# Antibody changes at the interface with a Nonomuraea Ig-like protein

The target was an Ig-like domain-containing protein from Nonomuraea.

Target sequence: MVGWCIAVLGAAMLAAPSTQAAGGYICVTGEFSQGRVSAENCAGNGLRDVTVIIWYGDAGTYTCRNATFYPLASHLEATGCAV

Starting antibody Fv, numbered sequentially along each chain: VH: DVQLQESGPSLVKPSQTLSLTCSVTGDSITSGFWSWIRKFPGNRLEYMGFVTSRGNTDYNPSLKSRISITRDTSKNQYYLDLNSVTTEDTATYYCANTFRGYWGQGTLVTVSA VL: DIVLTQSPATLSVTPGNSVSLSCRASQSILSILHWYQQKSHESPRLLIKYASTLESGIPSRFSGSGSGTDFTLSINSVETEDFGMYFCQQLLSPPPTFGGGTKLEIK

Here is the predicted structure of the unmutated complex.
Amino acid sequence: MVGWCIAVLGAAMLAAPSTQAAGGYICVTGEFSQGRVSAENCAGNGLRDVTVIIWYGDAGTYTCRNATFYPLASHLEATGCAV
Amino acid sequence: DVQLQESGPSLVKPSQTLSLTCSVTGDSITSGFWSWIRKFPGNRLEYMGFVTSRGNTDYNPSLKSRISITRDTSKNQYYLDLNSVTTEDTATYYCANTFRGYWGQGTLVTVSA
Amino acid sequence: DIVLTQSPATLSVTPGNSVSLSCRASQSILSILHWYQQKSHESPRLLIKYASTLESGIPSRFSGSGSGTDFTLSINSVETEDFGMYFCQQLLSPPPTFGGGTKLEIK
Repeated sequence: MVGWCIAVLGAAMLAAPSTQAAGGYICVTGEFSQGRVSAENCAGNGLRDVTVIIWYGDAGTYTCRNATFYPLASHLEATGCAV
Repeated sequence: DVQLQESGPSLVKPSQTLSLTCSVTGDSITSGFWSWIRKFPGNRLEYMGFVTSRGNTDYNPSLKSRISITRDTSKNQYYLDLNSVTTEDTATYYCANTFRGYWGQGTLVTVSA
Repeated sequence: DIVLTQSPATLSVTPGNSVSLSCRASQSILSILHWYQQKSHESPRLLIKYASTLESGIPSRFSGSGSGTDFTLSINSVETEDFGMYFCQQLLSPPPTFGGGTKLEIK
């Protein structure tokens, strides 16, 4: 079973495909290459099936299957990403 | 609880620099984005800019080189400097973290001779 | 800049009735839109995130809908405490921009 809506790190929640918009990030800068996003100065939450918005750099909106957020650095690494 | 509080002068003369302080309690300004927003007479809101967790800034192009947002992480404060003000800069100024929905109470700054 | 147009500018309603407030974007903002309430002499209060997600602590009579360019804030059975200004904000593209607001007032 794949978890579709986890809004808080460490809290496991098994759900149908999520209708909630809670899983997402807005980032000041970022790069997209080969299905991966590496982004800086991000705010947001979510581990799976997140929307990632990049304002500058490879600007755009990405849907990513997996995300790891590093809160001290405000850095996001996301994978399984598509435009 | 996170609280934001604006402080600074309520009256500034044209051509001077408007300088405001936002004091933040309950969260660190090295986490998230910390913004300045103003509300003009007539209720128009304008996003002015922010400083990031790492100290980078992003400014509304309409304010171009007139604006500077800085911070002091040891005091957990961030600042607005708006140069060369005119009466059109009269507004209520808010500090905010709009990603988290936190706003200060606002401070009215009047630009008048 | 992405322009948000709110309508109507003023909405008069009798408490107990339901209302809908409109926010229209000049280009698609997907669902990246927040709704705020600002009562007299108070700071803005976040009501709705991402078009439809109710912020914690906000009464369930508030709801949001829409995507793309057309967004709606609905208040089911307006209470006297709900009167004030309502703003939408987009965060998809810098600079973040706000709508001109809708004043909700007693009829």

All structures and binding effects described here were predicted by computation, and none was measured.

## CDR-H2 and the light-chain loops

The first mutant combined heavy-chain S53Y with light-chain Y50T/S93N, and predicted affinity was essentially unchanged. Heavy-chain position 53 traded a marginal contact with target N41 for one with L72. Light-chain Y50 had rested against target A21 and S93 had grazed W55, whereas neither replacement made a lasting contact. The antibody also shifted, bringing heavy-chain F33 from target V28 to I26 and A43, placing heavy-chain R54 on A73 and separating heavy-chain D58 from Y56. These gains and losses may have offset one another, and the starting design was retained.

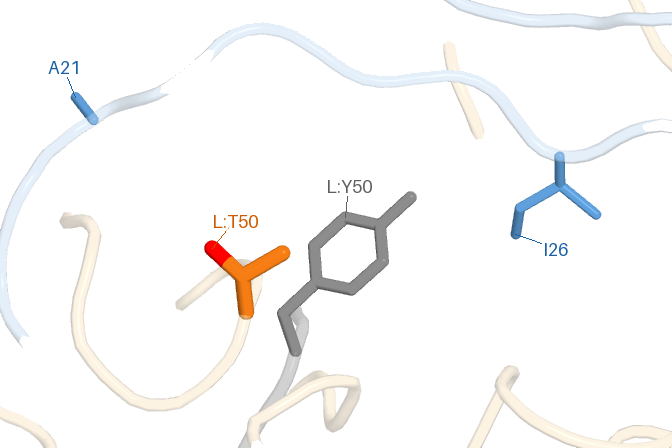
Light-chain Y50T near target A21 and I26, with the old side chain in gray, the new one in orange and target residues in blue. Only one of the repeated predictions is pictured each time, with dashes for its possible hydrogen bonds; the description keeps to bonds found in a majority of the models.

Heavy-chain F50L raised predicted affinity. The phenylalanine had contacted target V28 and W55, and the smaller leucine kept only W55. The antibody settled differently, with heavy-chain F33 gaining target I26 and A43 and heavy-chain R54 gaining A73. Heavy-chain F99 lost W55, and light-chain L92 lost both its packing on I53 and its backbone hydrogen bond to W55. Removing bulk may have allowed a better overall fit while preserving a hydrophobic partner for the tryptophan. This became the best design so far.

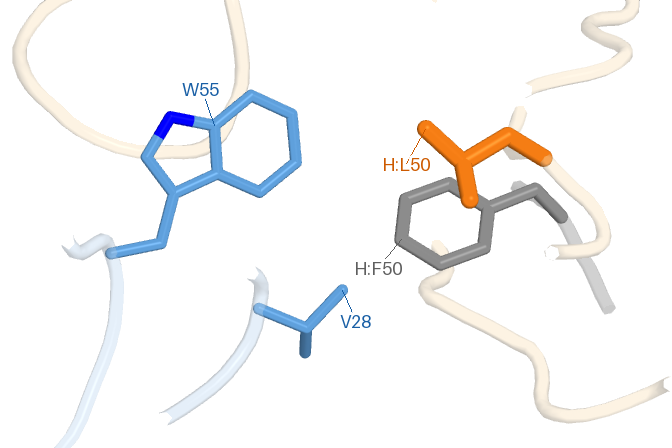
Heavy-chain F50L beside target V28 and W55.

On that background, heavy-chain S53T had a negative predicted effect and was dropped. Serine and threonine both hydrogen-bonded to target S74, so the contacts did not explain the decline, although the added methyl group may have been awkward to accommodate.

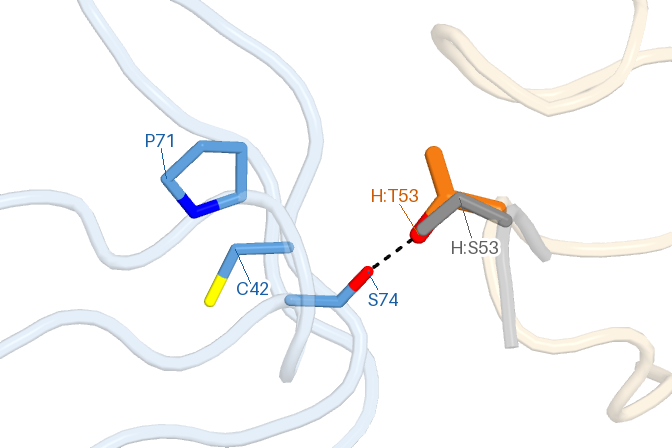
Heavy-chain S53T with target C42, P71 and S74.

## Light-chain CDR-L3

With light-chain P94Y, predicted affinity fell sharply. The proline had lain against the aromatic rings of target W55 and Y56, but the mutant could not be placed reliably on the target. Tyrosine both added bulk and removed the backbone constraint of proline, and either could have disturbed the loop. The change was rejected.

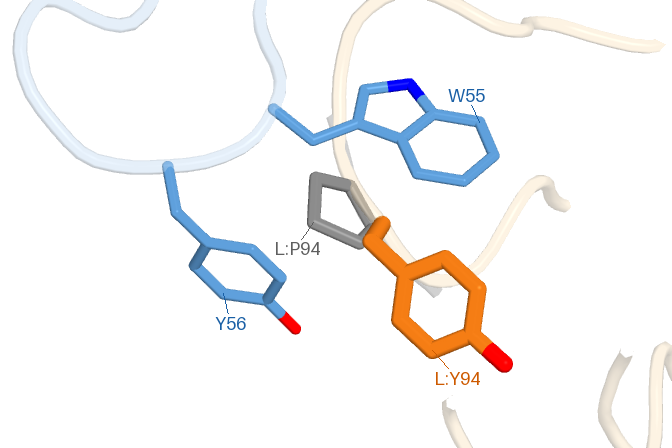
Light-chain P94Y next to target W55 and Y56.

Light-chain P94I was likewise expected to be a much weaker binder and was set aside. Again, an uncertain binding position replaced the packing on target W55 and Y56, suggesting that an aliphatic side chain was not enough to stand in for proline.

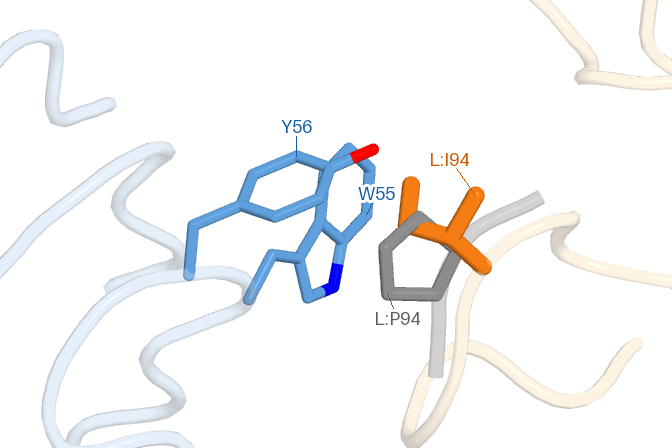
Light-chain P94I next to target W55 and Y56.

For light-chain L92V, the predicted effect was positive. Leucine and valine each made only glancing contact with target I53, W55 and T61, but elsewhere heavy-chain R54 gained a hydrogen bond to the backbone of target L72. The benefit may therefore have been indirect, with the shorter side chain letting the interface settle more favorably. The change joined heavy-chain F50L in the best design so far.

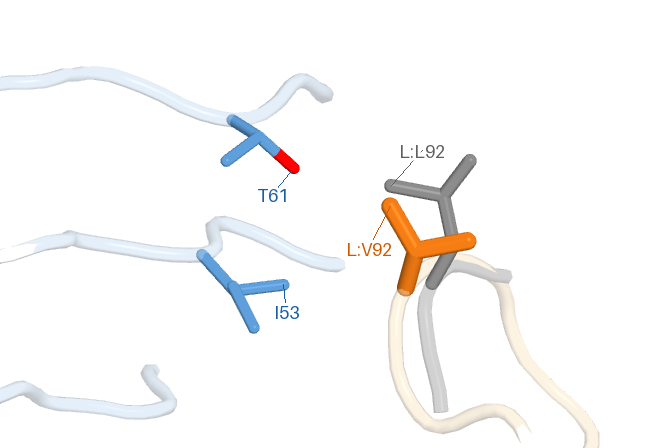
Light-chain L92V near target I53 and T61.

Light-chain P94V caused a large drop in predicted affinity and was not kept. Valine, which is close to proline in size, still contacted target W55 and Y56, so lost packing did not account for the result. Together with the tyrosine and isoleucine mutants, this suggested that the proline ring mattered for holding CDR-L3 in shape.

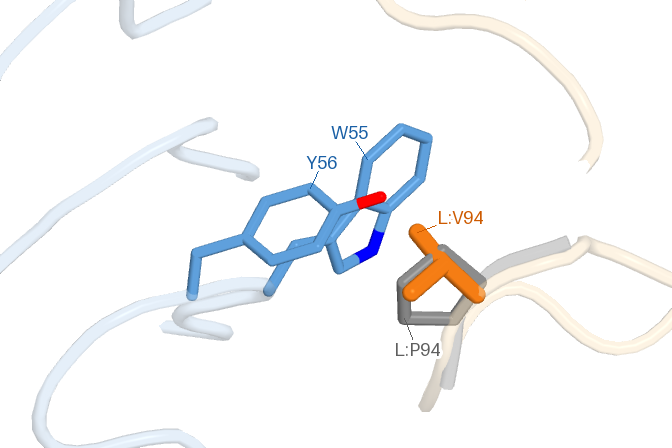
Light-chain P94V against target W55 and Y56.

## Heavy- and light-chain loops together

Predicted affinity rose when heavy-chain N56R was combined with light-chain A51H/L91V. The arginine preserved the asparagine's contact with target N41 and also reached V28, plausibly through its long aliphatic stem. Light-chain position 51 had no persistent target contact as either residue. Light-chain V91, like the leucine before it, packed on target I26 and formed a backbone hydrogen bond to W55. The added V28 contact was a possible explanation, but no change was tested alone, so none could be credited. All three were carried forward.

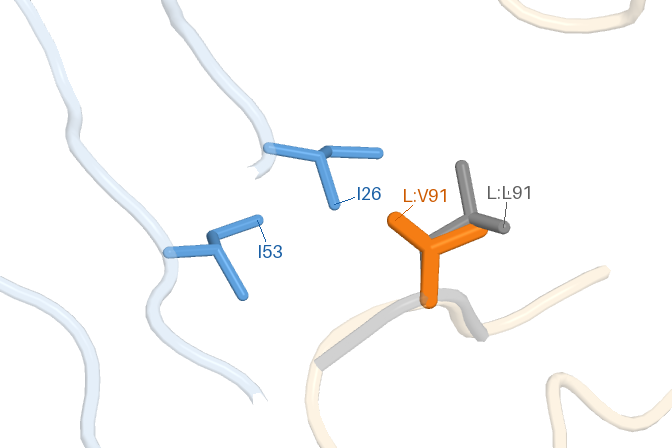
Light-chain L91V with target I26 and I53.

The combination of heavy-chain G32A and light-chain Y50P/V92F had a strongly negative predicted effect and was discarded. Heavy-chain position 32 lost its faint contact with target A43, and light-chain position 50 lost those with G24 and Y25. Light-chain F92 only brushed target I53, W55 and T61, as valine had. Elsewhere, heavy-chain F33 exchanged target I26 for V28, and heavy-chain R54 lost its hydrogen bond to the L72 backbone. Added bulk at light-chain position 92 or the loss of a flexible glycine beside F33 might have caused this, but the mutant could not separate the changes.

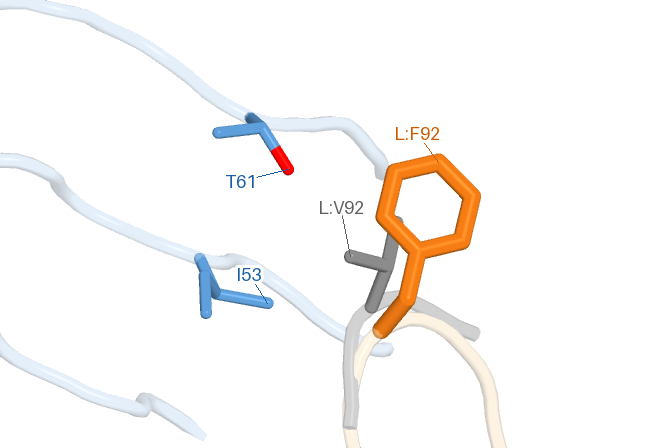
Light-chain V92F near target I53 and T61.

## Light-chain CDR-L1 and CDR-L2

Light-chain Y50P alone left predicted affinity about the same and was not adopted. The tyrosine's slight contacts with target G24 and Y25 disappeared, and the antibody shifted without evident cost. The preceding loss therefore probably required heavy-chain G32A, light-chain V92F or both.

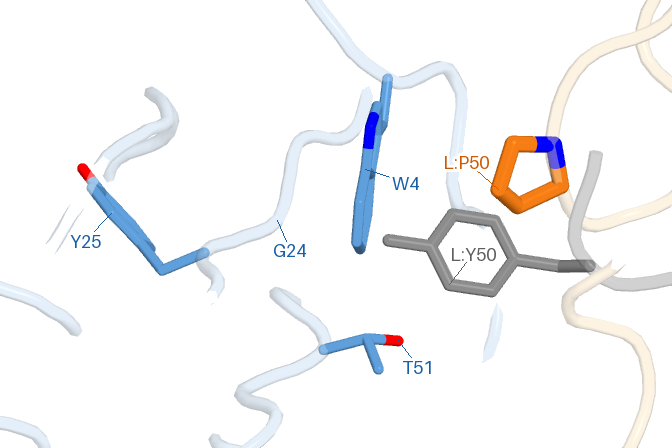
Light-chain Y50P with target W4, G24, Y25 and T51.

Light-chain I32L was expected to be a weaker binder, so isoleucine stayed. Leucine maintained the packing on target I53 and T61 and added T51, while heavy-chain F99 gained target A43. The additional contacts did not explain the decline; the branching of isoleucine may simply have fitted this strand surface better.

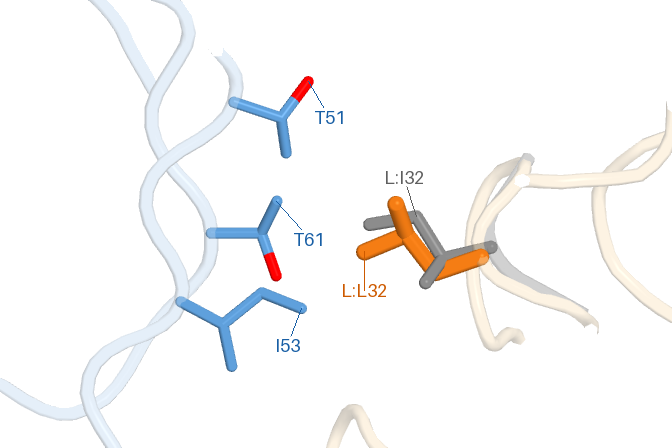
Light-chain I32L against target T51, I53 and T61.

The predicted effect of light-chain T53L was neutral. Threonine had skimmed target T19 and leucine skimmed A21, so the greater hydrophobicity apparently found little surface to bury. The best design so far was unchanged.

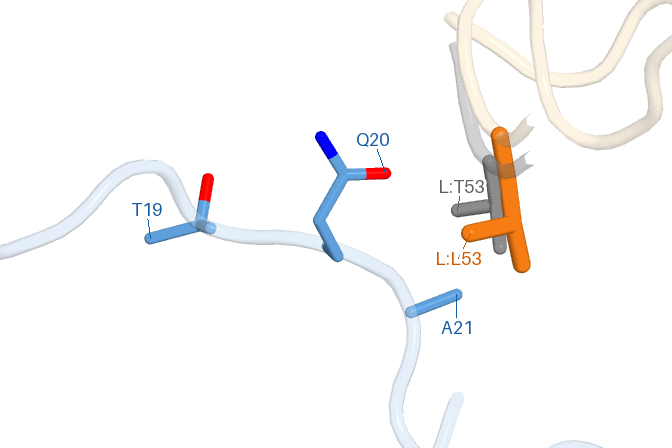
Light-chain T53L near target T19, Q20 and A21.

## CDR-H1, CDR-L2 and CDR-H2

Heavy-chain F33K lowered predicted affinity steeply and was rejected. The phenylalanine had covered target I26, N41, C42 and A43. Lysine retained I26 and A43 and hydrogen-bonded to the I26 backbone, and heavy-chain F99 gained A43, but the packing of position 33 on N41 and C42 was lost. The new bond probably could not compensate for replacing a broad ring with a flexible, charged side chain on a largely nonpolar patch.

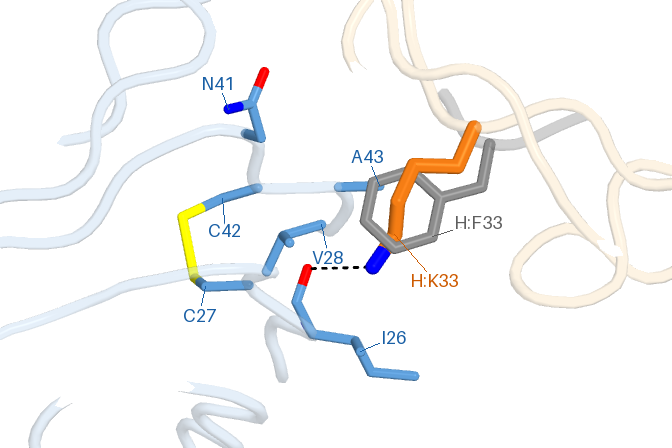
Heavy-chain F33K with target I26, V28, N41, C42 and A43.

Light-chain Y50R made little difference to predicted affinity and was not retained. Arginine lightly touched target G23, G24 and T51, where tyrosine had lightly touched G24 and Y25. As with proline, the result suggested that this position contributed little.

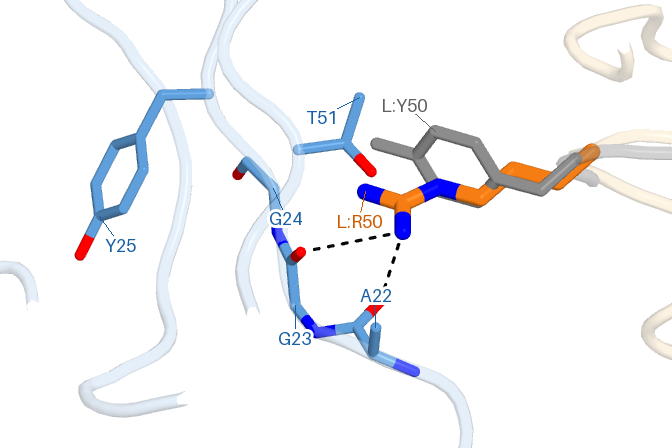
Light-chain Y50R near target G23, G24, Y25 and T51.

With heavy-chain R54Q, predicted affinity also held steady. Glutamine preserved the hydrogen bond to the backbone of target L72 and the packing on A73 and S74, and it added a contact with N41 and a hydrogen bond to S74. The positive charge thus appeared dispensable, but the extra contacts brought no clear gain, and arginine was kept.

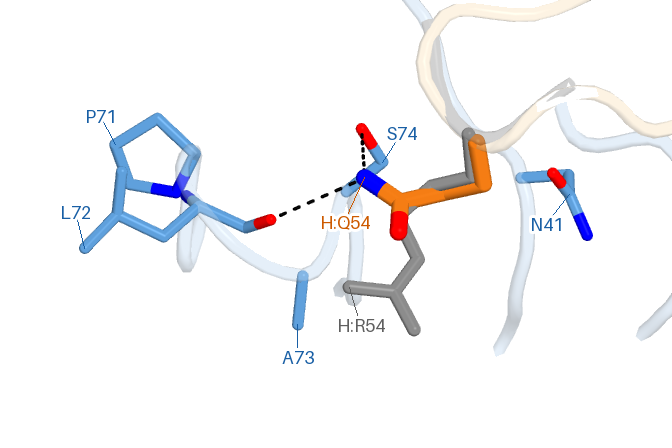
Heavy-chain R54Q with target N41, L72, A73 and S74.

## The resulting design

The best design overall carried heavy-chain F50L/N56R and light-chain A51H/L91V/L92V. It was expected to be a much stronger binder than the starting antibody, and its interface was modelled with confidence.

Final sequence: VH: DVQLQESGPSLVKPSQTLSLTCSVTGDSITSGFWSWIRKFPGNRLEYMGLVTSRGRTDYNPSLKSRISITRDTSKNQYYLDLNSVTTEDTATYYCANTFRGYWGQGTLVTVSA VL: DIVLTQSPATLSVTPGNSVSLSCRASQSILSILHWYQQKSHESPRLLIKYHSTLESGIPSRFSGSGSGTDFTLSINSVETEDFGMYFCQQVVSPPPTFGGGTKLEIK

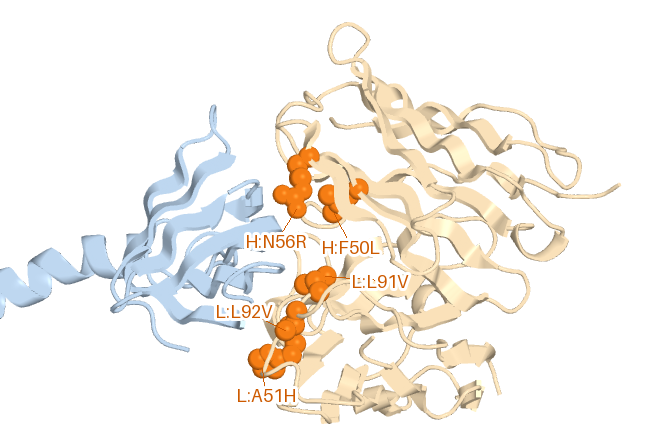
The whole final complex, with the target in pale blue, the antibody in pale orange and side chains that differ from the start as orange spheres.

## What the predictions favored on this target

The predictions favored close-fitting nonpolar side chains on the target's strand face and on its aromatic pair, W55 and Y56. Heavy-chain F33 and F99 and light-chain V91 converged on target I26, and an aromatic ring was strongly preferred to lysine at heavy-chain position 33. Target W55 was met by heavy-chain L50 and D58 and by light-chain P94, P96 and the backbone of V91, with D58 also hydrogen-bonding to Y56. Proline was strongly favored at light-chain position 94. Light-chain L30 lay on target T61, and isoleucine was the preferred residue at light-chain position 32, against I53 and T61.

Around target N41 and L72 to S74, the modelled interface relied on polar heavy-chain residues: T52 bonding to N41, a small serine at 53 bonding to S74, and arginine or glutamine at 54 reaching the L72 backbone. Heavy-chain R56 spanned target V28 and N41, although its individual value was unresolved.

Smaller hydrophobic residues were favored at heavy-chain position 50 and light-chain position 92, while light-chain positions 50 and 53 offered no evident gain. The predictions argued against replacing light-chain P94, placing lysine at heavy-chain position 33, combining heavy-chain G32A with light-chain Y50P/V92F, and assuming that conservative changes such as heavy-chain S53T or light-chain I32L would be harmless.